The binder covers a long, helical face of FliJ, a flagellar protein, here from Alteribacillus. Along this surface, aromatic and aliphatic side chains sit among glutamates, lysines and arginine. Every structure and outcome here is a computational prediction, and none comes from an assay.

The target sequence is: MSFQYSFQKILEVKESEKAAKEQEYQRTVTQFEEKATKLYELLKQKETMEAANKSKVKTGMTIQELQTNEQLVLQTDRAIQHIQQQTSQARNAMYQKELELQSASVEWKKYDKVKEWQEQEYWQESKKREEEQMDELSQQRFVLQQL

The starting binder, our first parent sequence, is: MSFDELDDLEDEDDDDDDDDSPEGRRRRMVRFYARLARRRVKRHLPGASDGELDRIFEEIVKRGVRALDEHPDADDDAIDEILLRIIIRVERGR

This is the structural model for those sequences.
Amino acid sequence: MSFQYSFQKILEVKESEKAAKEQEYQRTVTQFEEKATKLYELLKQKETMEAANKSKVKTGMTIQELQTNEQLVLQTDRAIQHIQQQTSQARNAMYQKELELQSASVEWKKYDKVKEWQEQEYWQESKKREEEQMDELSQQRFVLQQL
Amino acid sequence: MSFDELDDLEDEDDDDDDDDSPEGRRRRMVRFYARLARRRVKRHLPGASDGELDRIFEEIVKRGVRALDEHPDADDDAIDEILLRIIIRVERGR
Repeated sequence: MSFQYSFQKILEVKESEKAAKEQEYQRTVTQFEEKATKLYELLKQKETMEAANKSKVKTGMTIQELQTNEQLVLQTDRAIQHIQQQTSQARNAMYQKELELQSASVEWKKYDKVKEWQEQEYWQESKKREEEQMDELSQQRFVLQQL
Repeated sequence: MSFDELDDLEDEDDDDDDDDSPEGRRRRMVRFYARLARRRVKRHLPGASDGELDRIFEEIVKRGVRALDEHPDADDDAIDEILLRIIIRVERGR
């Protein structure tokens, strides 16, 4: 009935290590999402500003309005370049933690597979012992009937 | 049923998720940005149905895969910009 896995404590340690790496990975995913969302908003803002500027040029702009709009676009471009660098750094951090999680998952899986193998051996040996016990009882019954 | 049939299914899904090649990372990034867009639409249009959100996701995946196939030499920064511009255009084409 009861199977006892000889490496159960190690399996539990490896499972805990895998869970910790999963949490680290999820934090890097969240950080990358934050950077990508900021980049999206800046790209959308820039396209909106450029469309508005084209419309205003058609209807007439003062020189002061044109200079102000160009400064806002330049500021937005500088922010885009800055957040692109941060997005790249966050993506690389996410890839690194993904590799660490994969490594921890492989380590956990090794002990999980050994457990499956030991459990299969346990049940095969238990079945063999039950068959031997049944053979002994049949032989004892035969001997007792002859007496 | 056979273990070979299970292996075929696992290999297809596992290969995409575990593929560390530039092509595999690009495909994962397409799905990442499609999920980001889906969450943005749900947040800004809370009445949008799950079907509408799924159509937005699928449209971005379709356009994203095609765009990356057309730009096989694009680096990661270019990929980010390509996919984000697709999202902006899909949201504006509503």

Q: Does binding rise after Met29→Phe and Phe32→Lys? The binder's Met29 rests against the target's Phe32, Arg91 and Tyr95, while its own Phe32 meets the target's Phe32 and Glu33.

A: No, it is predicted to fall. The pose shifts, and binder positions 25 and 29 both lose the target's Tyr95. Lys32 reaches the target's Met94 and hydrogen-bonds to its Tyr25. A charge may suit this oily patch poorly, but either edit could be responsible.

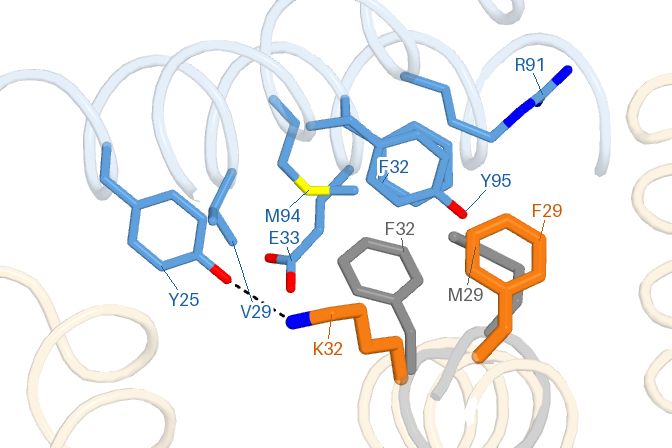
Met29→Phe and Phe32→Lys near the target's Phe32, Arg91 and Tyr95, with old side chains gray, new ones orange and target residues blue. These views use one predicted model apiece and draw its polar contacts as dashes; the text goes by what most predictions agree on, which may be fewer bonds.

Q: Is Ile88→Met worth making? This isoleucine, on the binder's fifth helix, lies against the target's Tyr40, Leu43 and Lys44.

A: Not for binding, as no change is expected. Methionine keeps the same partners, probably because it too is hydrophobic and can bend to fit.

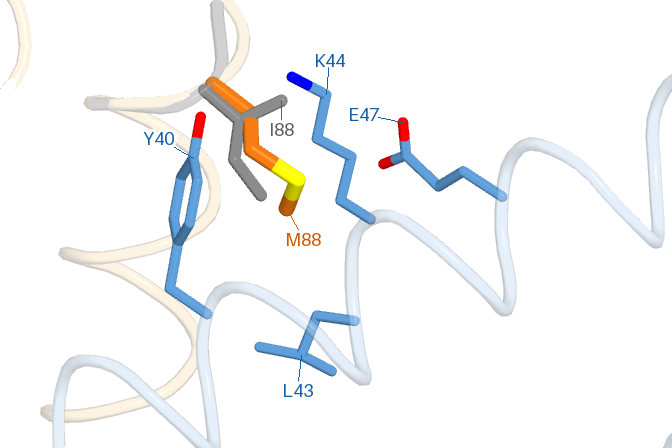
Ile88→Met beside the target's Tyr40, Leu43 and Lys44.

Q: How does binding respond to Arg28→Tyr? The arginine, on the binder's third helix, forms a salt bridge with the target's Glu98.

A: Predicted binding is unchanged. The tyrosine hydrogen-bonds to the target's Tyr25 instead, suggesting that the bridge is replaceable.

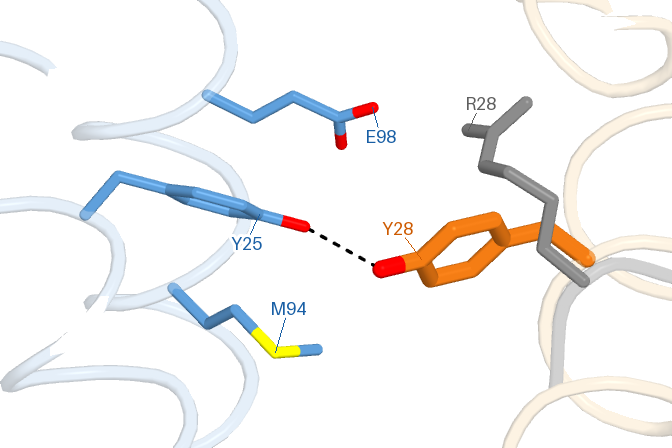
Arg28→Tyr with the target's Tyr25 and Glu98.

Q: Does binding increase with Arg25→Tyr and Ile88→Glu? Arg25 leans on the target's Tyr95, and Ile88 on its Tyr40, Leu43 and Lys44.

A: No, predicted binding drops sharply. The binder cannot be placed reliably, so there are no new contacts to read. Burying a carboxylate in a hydrophobic site is plausibly costly, though the tyrosine may share the blame.

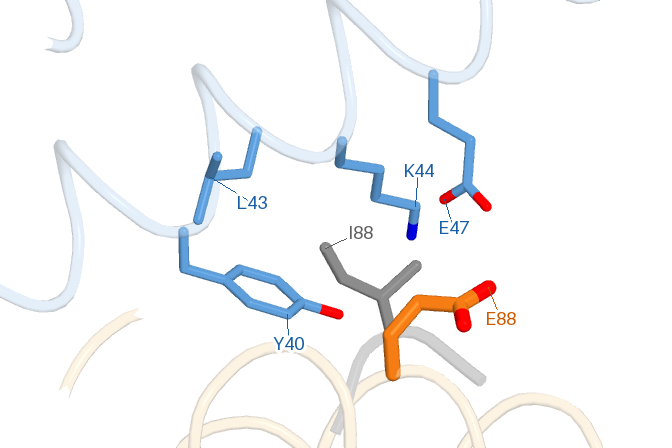
Ile88→Glu with the target's Tyr40, Leu43, Lys44 and Glu47.

Q: Would Asp76→Glu pay off? The aspartate sits against the target's Arg91 in a salt bridge.

A: Probably not, since binding is expected to stay level. Glutamate keeps the charge and the bridge, and the flexible arginine presumably accommodates the extra length.

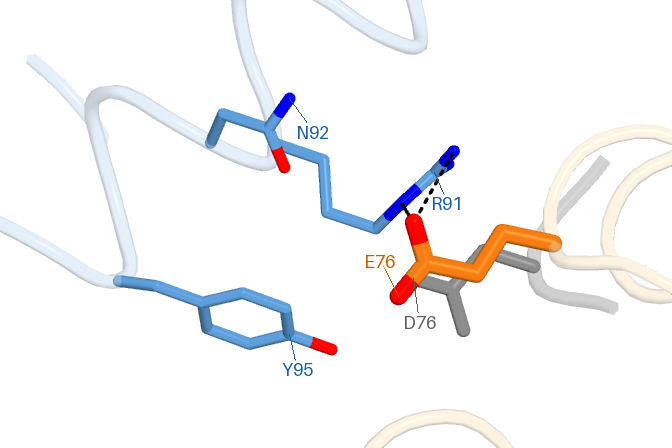
Asp76→Glu beside the target's Arg91.

Q: What is the outcome of Ile88→Trp with Glu91→Leu? Ile88 covers the target's Tyr40, Leu43 and Lys44, and Glu91 lies against that same tyrosine and hydrogen-bonds to it.

A: Binding is severely impaired in the model. Trp88 keeps the target's Tyr40 and Lys44 and hydrogen-bonds to its Glu47, but leaves Leu43. Leu91 only grazes Tyr40, and its side chain cannot hydrogen-bond. Excess bulk, the lost bond or both could explain the fall.

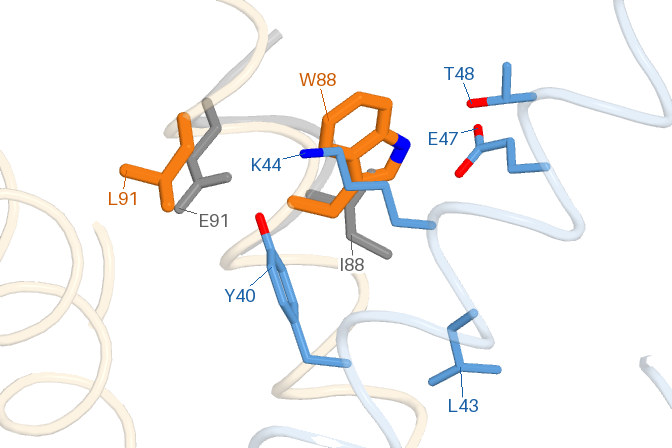
Ile88→Trp and Glu91→Leu near the target's Tyr40, Leu43 and Glu47.

Q: Does binding go up after Ile87→Val and Glu91→Tyr? Both original residues touch the target's Tyr40, with the glutamate adding a hydrogen bond.

A: No, a large fall is predicted. Both replacements make only glancing contact with Tyr40, and the binder's third helix loses its contacts with the target's Glu33, Ala36 and Tyr95. A looser hold on Tyr40 is a likely cause, though the edits cannot be separated.

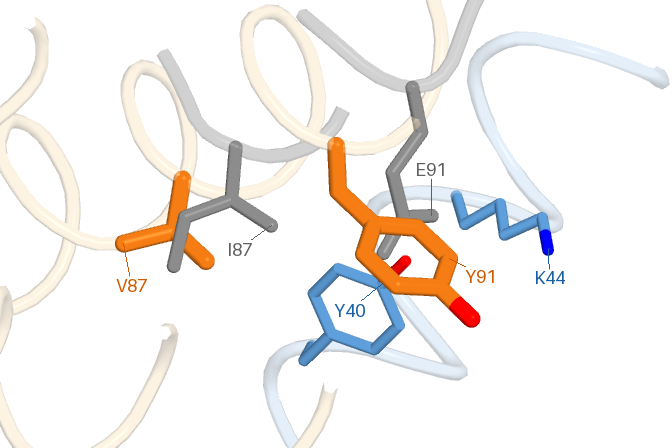
Ile87→Val and Glu91→Tyr around the target's Tyr40.

Q: Is Phe32→Ile worth a try? The binder's ring sits against the target's Phe32 and Glu33.

A: Not for binding, which is predicted to hold steady. Isoleucine stays on the target's Phe32 and exchanges Glu33 for Met94. A hydrophobic side chain seems sufficient here, even without a ring.

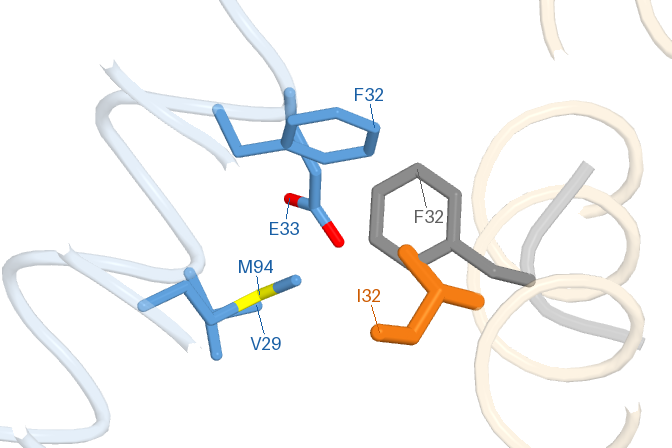
Phe32→Ile among the target's Phe32, Glu33 and Met94.

Q: What do Asp20→His and Arg40→Tyr do to binding? Asp20 brushes the target's Gln102. Arg40 touches the target's Tyr40 and pairs with Glu41, but lies near the like-charged Lys44.

A: Modelled binding is unchanged. His20 meets the target's Leu99 and hydrogen-bonds to Gln102, while the new tyrosine touches its Thr37 and Tyr40 and hydrogen-bonds to Glu41. These gains and the relieved repulsion may simply offset the lost salt bridge.

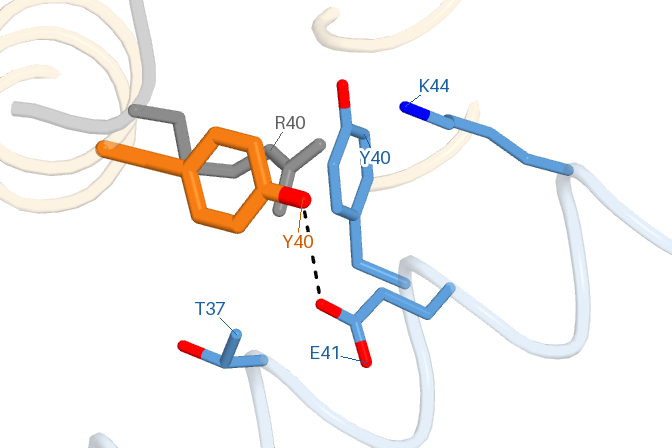
Arg40→Tyr with the target's Thr37, Tyr40, Glu41 and Lys44.

Q: Does binding rise after Arg28→Ala and Arg39→Lys? The arginines form salt bridges with the target's Glu98 and Glu33, respectively.

A: Yes, it is predicted to rise, and this design becomes the parent sequence. Ala28 has no lasting contact with the target, and Lys39 keeps the bridge to Glu33. The binder's Phe32 and Tyr33 gain the target's Val29 and Phe32, respectively, but these contacts also appear in designs that fare no better. The gain is not clearly explained, and neither edit can be credited alone.

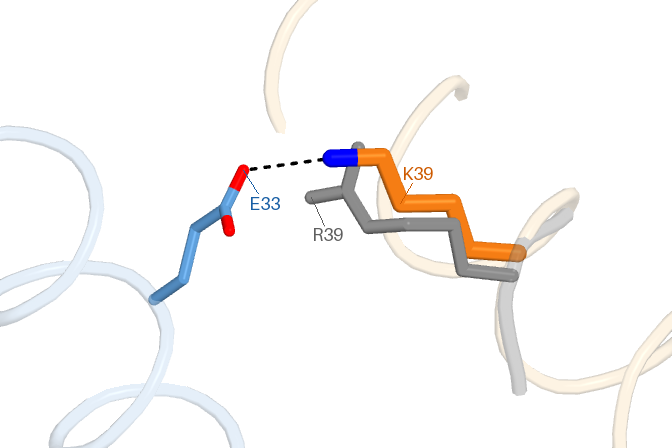
Arg39→Lys beside the target's Glu33.

Q: Is Asp76→Glu worthwhile in this new parent sequence? The aspartate still forms its salt bridge with the target's Arg91.

A: Not for binding, with no change expected. The bridge survives again, so either acid appears to serve.

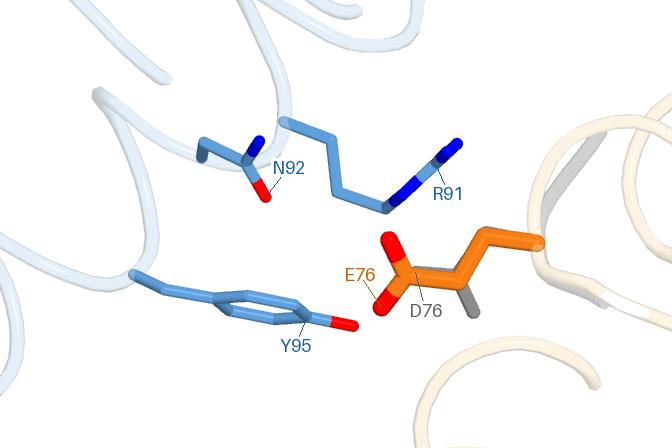
Asp76→Glu with the target's Arg91, Asn92 and Tyr95.

Q: How does Glu81→Gln affect binding? The glutamate, on the fifth helix, rests against the target's Leu43.

A: Predicted binding improves, and the edit joins the parent sequence. Gln81 keeps Leu43 and hydrogen-bonds to the target's Gln84, as the binder's Asp77 and Asp80 now do too. A neutral amide is probably easier to bury beside leucine, and it can donate hydrogen bonds as well as accept them.

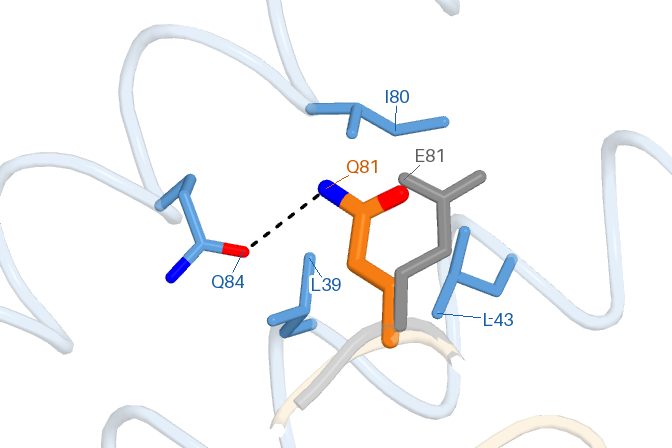
Glu81→Gln between the target's Leu43 and Gln84.

Q: Does binding now increase with Ile88→Met? The isoleucine still contacts the target's Tyr40, Leu43 and Lys44.

A: No, the prediction stays flat. Methionine keeps those partners and reaches the target's Glu47, while the binder's Arg92 loses its hydrogen bond to the target's Thr48. The longer chain seems tolerated without adding anything overall.

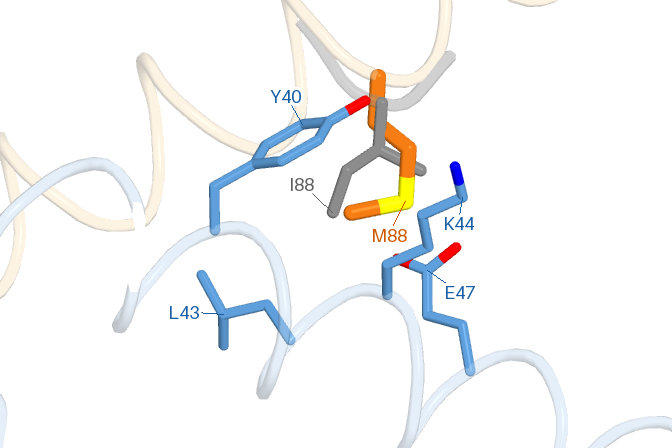
Ile88→Met against the target's Tyr40, Leu43, Lys44 and Glu47.

Q: Would Asp13→Leu be worth it? This loop residue only skims the target's Lys109.

A: Probably not, as binding is expected to stay about the same. Leucine finds no consistent partner, and the binder's Asp7 loses its bridge to the target's Lys110. Position 13 probably lies too far out to matter much.

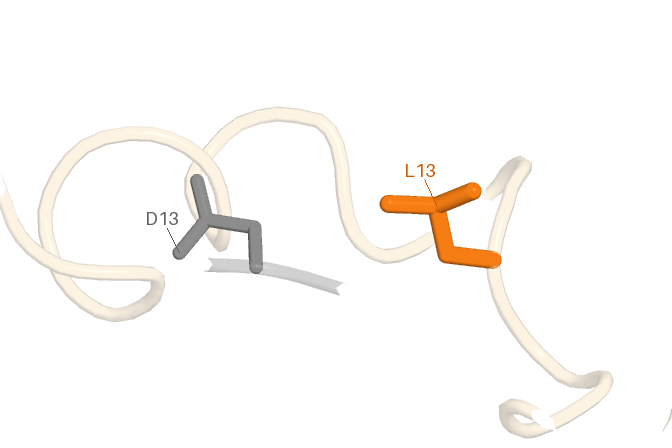
Asp13→Leu, with the old binder laid onto the new pose and no target residue close enough to draw.

Q: What follows from Leu36→Phe with Asp76→Pro? Leu36 touches the target's Glu33, and Asp76 pairs with its Arg91.

A: Binding is predicted to be unchanged. Phe36 spreads across the target's Glu33, Ala36 and Thr37, while the binder's Tyr33 loses Ala36. Pro76 gives up the salt bridge. The edits may cancel, or the binder's Asp77 and Asp80 may be enough to hold the target's Arg91.

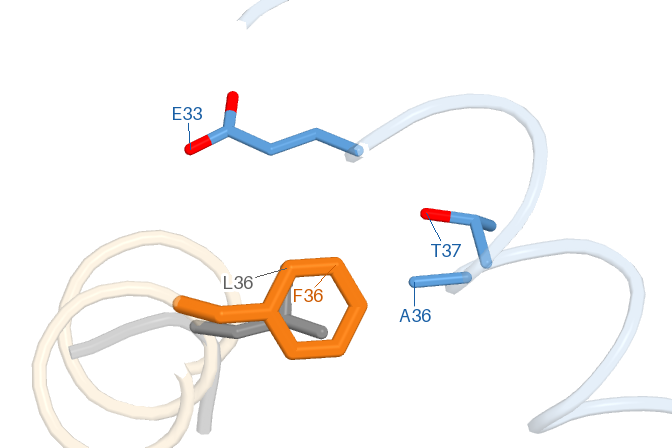
Leu36→Phe over the target's Glu33, Ala36 and Thr37.

Q: Does binding rise after Met29→Gln? The methionine nestles against the target's Phe32, Arg91 and Tyr95.

A: No, it stays level in the model. Glutamine makes only light contact with Arg91 and Tyr95, and the binder's Asp76 loses its salt bridge. These contacts apparently contribute less than the structure suggests.

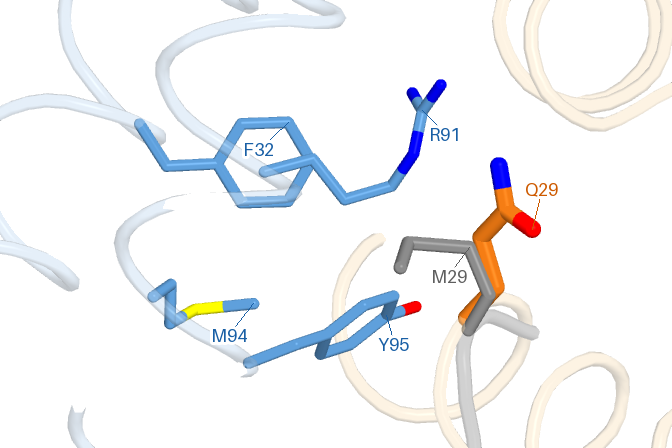
Met29→Gln near the target's Phe32, Arg91 and Tyr95.

The best design overall carries Arg28→Ala, Arg39→Lys and Glu81→Gln. It is predicted to bind better than the starting binder, with a confidently modelled interface.

Its sequence is: MSFDELDDLEDEDDDDDDDDSPEGRRRAMVRFYARLARKRVKRHLPGASDGELDRIFEEIVKRGVRALDEHPDADDDAIDQILLRIIIRVERGR

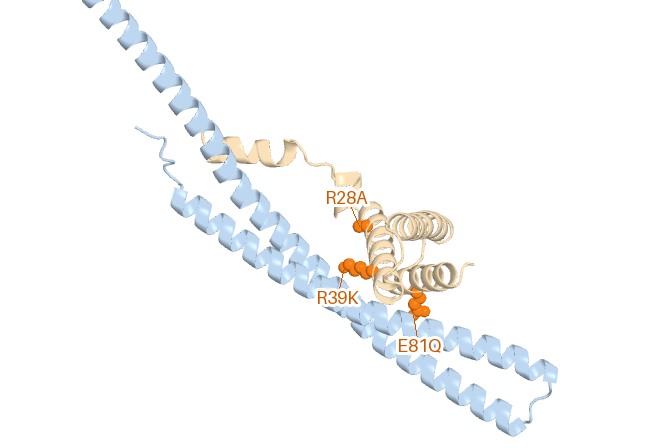
The final complex, with the target pale blue, the binder pale orange and the side chains that differ from the start as orange spheres.

So what does this target want? The predictions favor a close fit around its Tyr40 and Leu43, supplied by the binder's Leu84, Ile87, Ile88 and Glu91. Position 88 suits a medium-sized hydrophobic side chain, either isoleucine or methionine, and position 91 is best left as the glutamate that hydrogen-bonds to the tyrosine. At position 81, a neutral amide is favored, reaching both the target's Leu43 and Gln84.

Further along, the predictions favor a hydrophobic residue at binder position 32 against the target's Phe32, a positive charge at 39 facing Glu33, and acids around 77 and 80 facing Arg91. The salt bridges from positions 28 and 76 look dispensable.

The edits to avoid are glutamate or tryptophan at 88, replacing Glu91, shortening Ile87, and lysine at 32. Each appears only alongside another edit, so these warnings rest on how the pairs are predicted to fare.